Antibody variants against a Paenibacillus DUF2642 protein

The target was a DUF2642 domain-containing protein from Paenibacillus, possibly just one domain of it.

Target sequence: MIEELRIAAMYHQRVILTLQDGDLITGVVEMSTDPTRVKIRCIDGLVWVPYEDIVNVNRLITLH

The site comprised several strands and their connecting loops, and the binder was an antibody Fv.

Starting design: VH: QVQLVQSGAEVKKPGASVKVSCKGSGYSSVYSLIHWVRQAPGQRLEWIGHINTKFGEAKYNQKFKGRVTLTVDISASTAYMELSSLRSEDTAVYYCARFVYDGGGVEYIWGQGTLVTVSS VL: DVVMTQSPLSLPVTPGEPASISCRSSQSLVFSNGPRYLNWYLQKPGQSPQLLIYGVSKRASGVPDRFSGSGSGTDFTLKISRVEAEDVGVYYCMQNLQEPYTFGQGTKVEIK

Both antibody chains met the target loop from Cys42 to Gly45, while VH also reached the target's acidic Asp21 and Asp23. Below, binder residues are labelled VH or VL, unlabelled residues belong to the target, and numbering is sequential along each chain. Every structure and outcome here was computed, and none was measured.

1. The VH K59L swap seemed to help predicted binding greatly, and this design became the running best. The CDR-H2 lysine had only grazed target Trp48, whereas leucine rested against Leu46. VH His50 also gained packing and a backbone hydrogen bond at Leu46, and VH Tyr108 reached Asp44. A nonpolar side chain probably suited this hydrophobic strand better than a charged one.

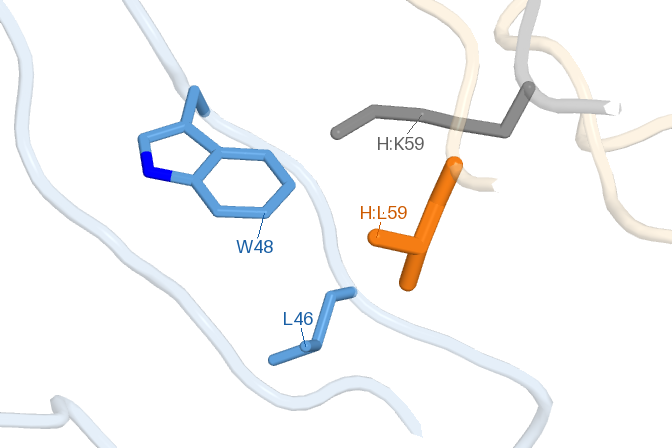
VH K59L is shown with the old side chain in gray, the new one in orange, and target Leu46 and Trp48 in blue. Dashes in these pictures mark polar contacts in a single prediction; the discussion ignores those that don't recur across predictions.

2. The predicted effect of VL N96Y on affinity was strongly detrimental. Tyrosine kept the asparagine's hydrogen bonds to target Arg41 and Ile43 and added packing against Ile43 and Asp44. These contacts did not explain the loss, although a bulky ring may have been hard to accommodate beside the loop.

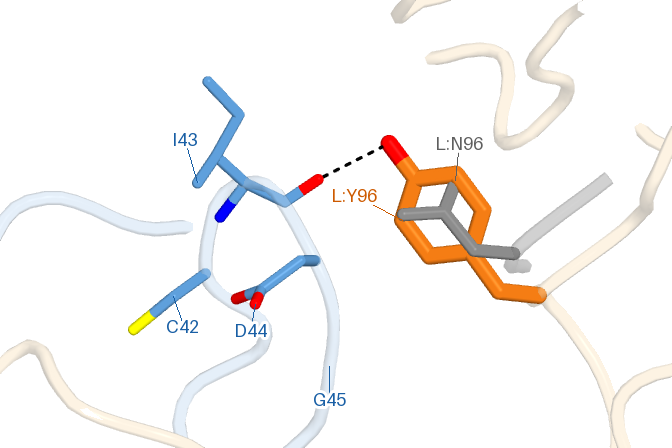
VL N96Y is shown with target Cys42, Ile43, Asp44 and Gly45.

3. If tested, VH H35N was expected to come out far behind the running best. Histidine had lain against target Asp44 and hydrogen-bonded to its backbone, while asparagine scarcely reached it. The shorter side chain apparently could not span the gap, and new contacts elsewhere with Ile43 and Leu46 did not compensate.

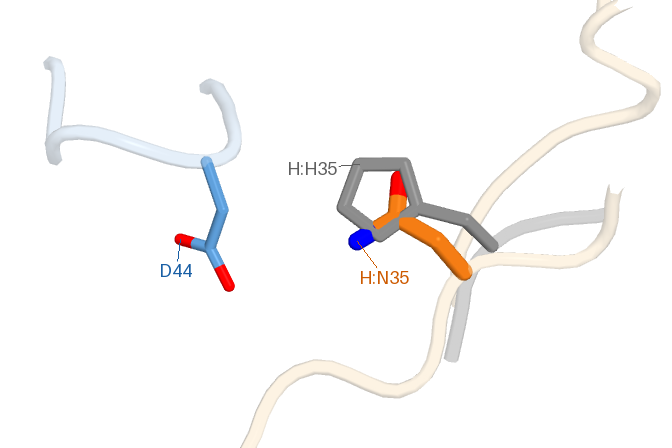
VH H35N is shown with target Asp44.

4. Once VH K54Y and VL F31R were introduced, the antibody became a much weaker binder in the prediction. The lysine had formed salt bridges with target Asp21 and Asp23 and touched Leu19, and the phenylalanine had covered His12, Val28 and Glu30. The variant could not be placed reliably on the target, so its contacts were unknown, and neither swap could be blamed alone.

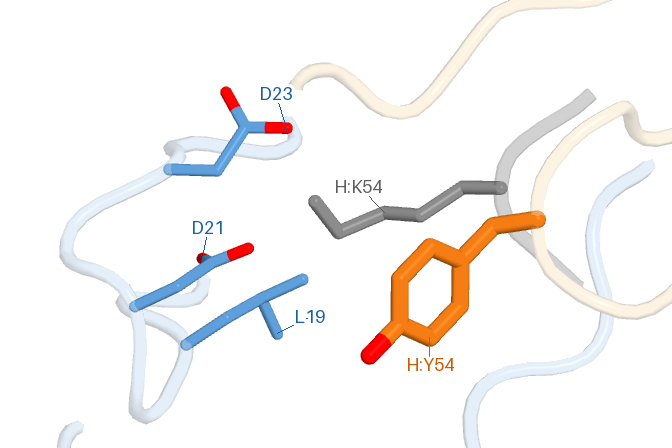
VH K54Y is shown near target Leu19, Asp21 and Asp23, with the variant laid onto the earlier design's pose.

5. The VH L33A swap seemed to hurt computed affinity badly. Leucine had spanned target Asp44, Gly45 and Val47, but alanine merely brushed Asp44. Trimming the side chain probably left a hollow where the loop joined the strand.

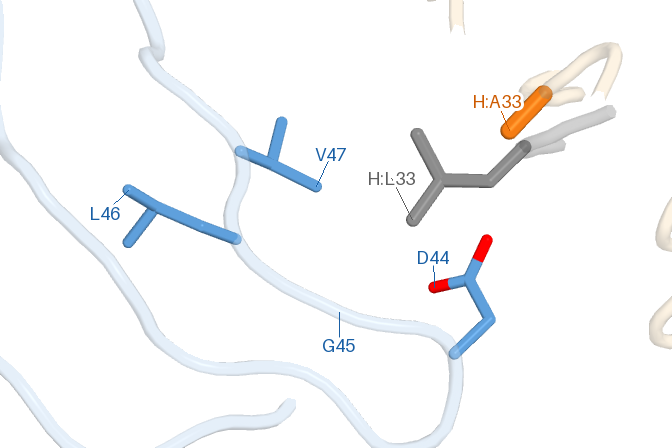
VH L33A is shown with target Asp44, Gly45, Leu46 and Val47.

6. Essentially no effect on affinity was expected from VL R36T, and the running best stood. Arginine had made only glancing contact with target Arg14, and threonine made no lasting contact, suggesting that this position contributed little.

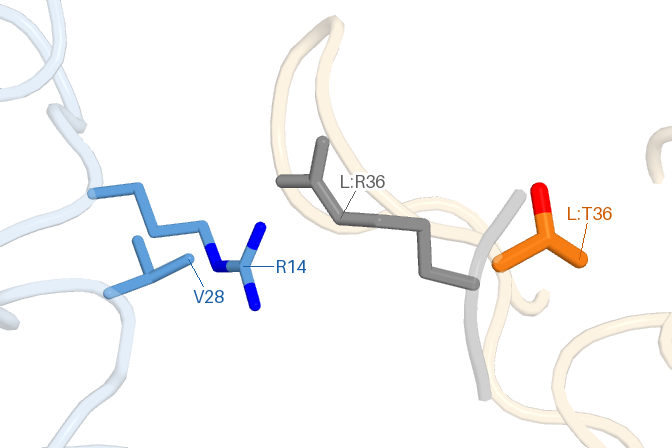
VL R36T is shown with target Arg14 and Val28.

7. A design with VH K54R and VL Y37L was predicted to fall behind the running best if tested. Arginine kept the salt bridge to target Asp21 but lost Asp23 and Leu19. Leucine preserved the tyrosine's packing against Arg41 and added Ile43, while VL Asn96 lost its backbone hydrogen bond to Arg41. Either swap, or both, could have been responsible.

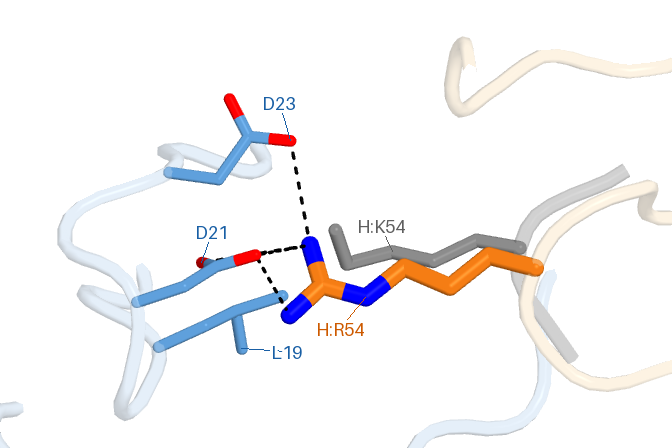
VH K54R is shown with target Leu19, Asp21 and Asp23.

8. With VH L33I and VL N33H introduced, modelled binding became far weaker. Isoleucine held target Gly45 and Val47 but gave up Asp44. Histidine packed against and hydrogen-bonded to the target's terminal His64, where asparagine had lacked a steady partner. Branching nearer the backbone may have made isoleucine a poorer fit, but the swaps were not separated.

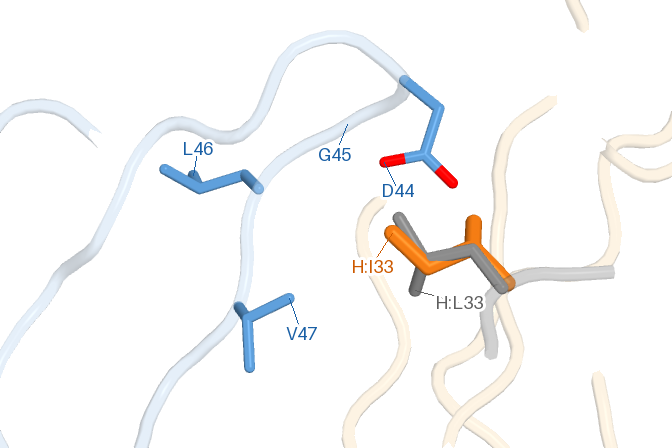
VH L33I is shown with target Asp44, Gly45, Leu46 and Val47.

9. The VL Y54F swap seemed to do nothing to predicted affinity and was not kept. Either ring at this framework position leaned on target Ile43, so the hydroxyl appeared dispensable.

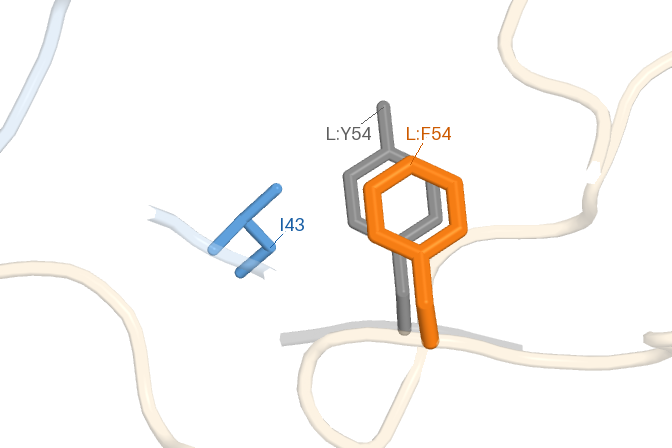
VL Y54F is shown with target Ile43.

10. The computed effect of VH K54H on affinity was severely detrimental. Histidine, shorter than lysine and mostly neutral, only skimmed target Leu19, Asp21 and Asp23 and formed no salt bridge. VH His50 also lost its hold on Leu46. The penalty may have reflected these losses together.

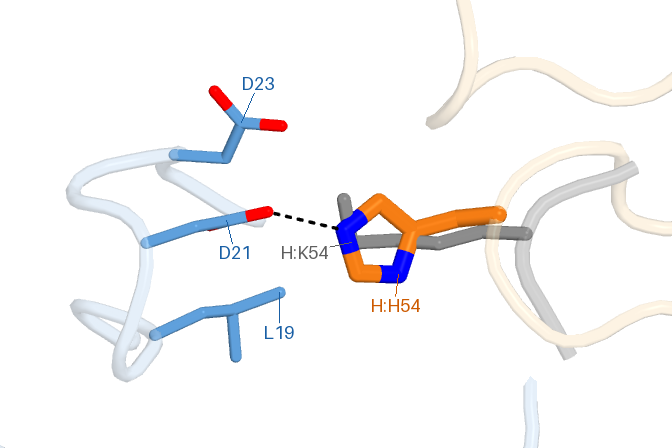
VH K54H is shown with target Leu19, Asp21 and Asp23.

11. If tested, VH F55Y with VH E57F was expected to come out ahead, and this design became the running best. Tyrosine retained the packing against target Val49 and Pro50 and added contact with Asp53, including a hydrogen bond. At VH position 57, phenylalanine exchanged the glutamate's salt bridge to Arg37 for packing against it, kept Trp48 and gained Pro50. Both a hydroxyl near a carboxylate and a ring on a broad surface were plausible benefits, though neither was isolated.

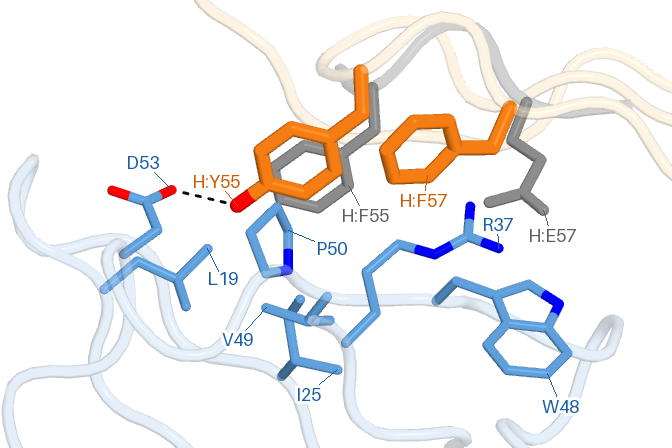
VH F55Y and VH E57F are shown with target residues including Arg37, Trp48, Val49, Pro50 and Asp53.

12. Once VL F31D was introduced, predicted binding became neither tighter nor weaker, and the swap was not retained. Phenylalanine had lain against target His12 and Val28, while aspartate hardly met Val28, and VL Arg36 now sat near the like-charged Arg14. The ring's packing was apparently not essential.

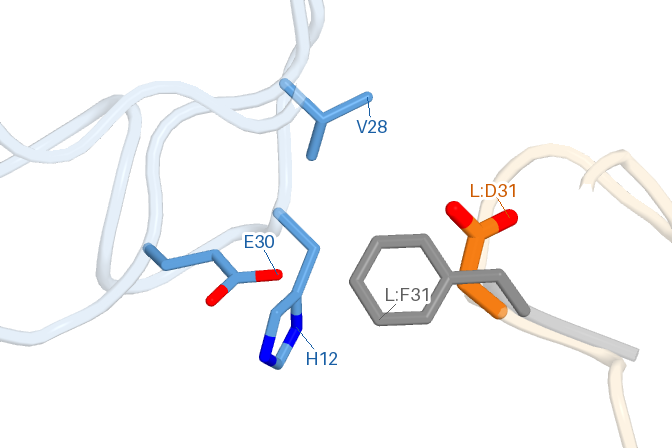
VL F31D is shown with target His12, Val28 and Glu30.

13. The VH K54H swap, now made on design 11, seemed to leave predicted affinity about the same and was not kept. The salt bridges to target Asp21 and Asp23 again vanished, along with the Leu19 contact. This time, however, VH His50 held on to Leu46, VH Val30 reached Leu19 and Ile25, and VH His35 gained a hydrogen bond to Asp44. The lysine's value therefore appeared to depend on the surrounding interface.

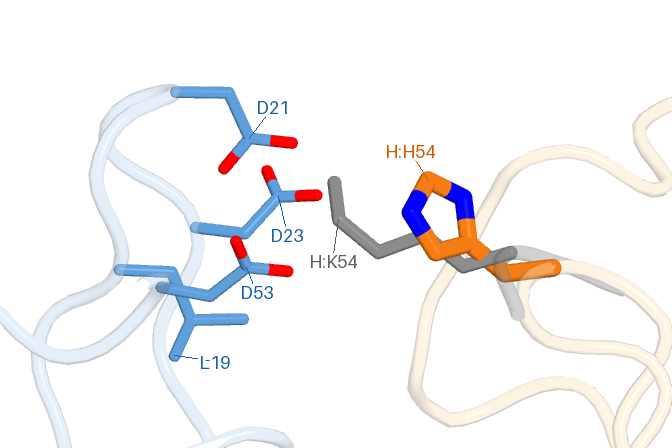
VH K54H is shown with target Leu19, Asp21, Asp23 and Asp53.

14. The predicted effect of VH Y31D on affinity was beneficial, making this design the running best. Tyrosine had touched target Ile25 and Val47, and aspartate kept only Ile25. Neighbouring VH Val30, however, settled against Leu19 and Asp23 and hydrogen-bonded to Asp23 through its own backbone, while VH Lys54 left Leu19. The gain may have come indirectly, from a smaller residue letting CDR-H1 reseat.

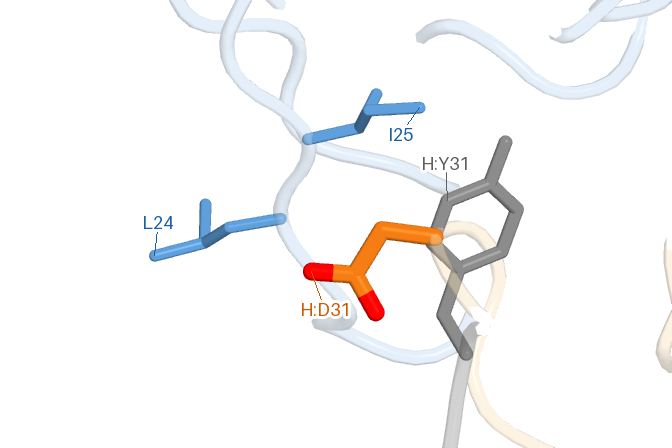
VH Y31D is shown with target Leu24 and Ile25, with the old binder laid onto the new pose.

15. In a test, VL F31G with VL L97F was expected to trail the running best. Glycine gave up the packing against target His12, Val28 and Glu30. Phenylalanine at VL position 97 kept the backbone hydrogen bond to Arg41 but lost the leucine's packing there. Since design 12 had tolerated losing the VL Phe31 ring, glycine's flexibility or the second swap may have mattered more.

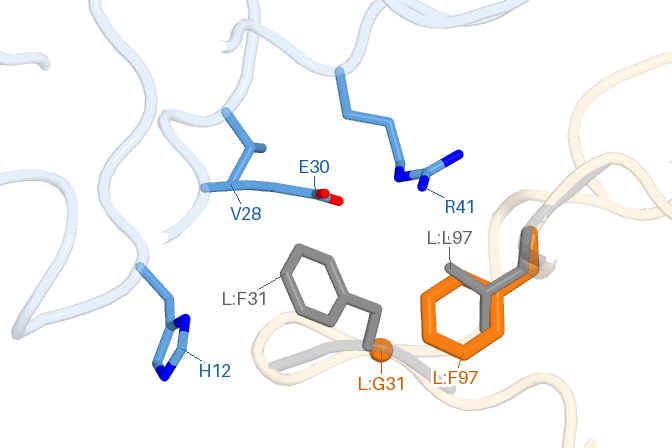
VL F31G and VL L97F are shown with target His12, Val28, Glu30 and Arg41.

16. Once VH V30T and VH F57V were introduced, the antibody became a weaker binder by computation. Threonine kept none of the original valine's steady contacts with target Leu19, Asp23 and Ile25. Valine at VH position 57 lost Pro50 and only grazed Arg37 and Trp48. Added polarity at one position and reduced size at the other could each have contributed.

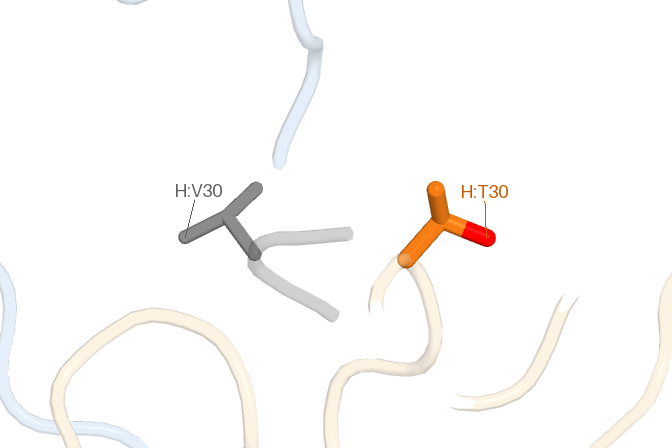
VH V30T is shown with the old binder laid onto the new pose and no target residue close enough to draw.

The best design overall was design 14, which carried VH Y31D, F55Y, E57F and K59L with VL unchanged. It was predicted to bind far better than the start, and its interface was modelled with confidence.

Final design: VH: QVQLVQSGAEVKKPGASVKVSCKGSGYSSVDSLIHWVRQAPGQRLEWIGHINTKYGFALYNQKFKGRVTLTVDISASTAYMELSSLRSEDTAVYYCARFVYDGGGVEYIWGQGTLVTVSS VL: DVVMTQSPLSLPVTPGEPASISCRSSQSLVFSNGPRYLNWYLQKPGQSPQLLIYGVSKRASGVPDRFSGSGSGTDFTLKISRVEAEDVGVYYCMQNLQEPYTFGQGTKVEIK

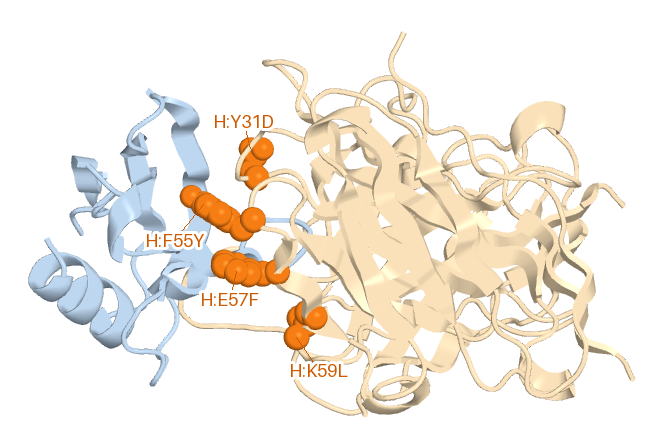
The final complex is shown with the target in pale blue, the binder in pale orange, and side chains that differ from the start as orange spheres.

The predictions favored a close fit around the target's Cys42 to Gly45 loop, with leucine at VH 33, a hydrogen-bonding histidine at VH 35 and a compact asparagine at VL 96. From target Leu46 to Asp53 they favored nonpolar and aromatic partners: leucine at VH 59 and, as a pair, tyrosine at VH 55 and phenylalanine at VH 57. Near target Asp21 and Asp23, the preferred arrangement combined VH Val30, Asp31 and Lys54, although the lysine was replaceable in one setting.

VL positions 31, 36 and 54 each tolerated a swap without predicted gain. The clearest changes to avoid were shortening VH Leu33 or VH His35 and placing a bulky ring at VL 96, all of which bore on the target's central loop.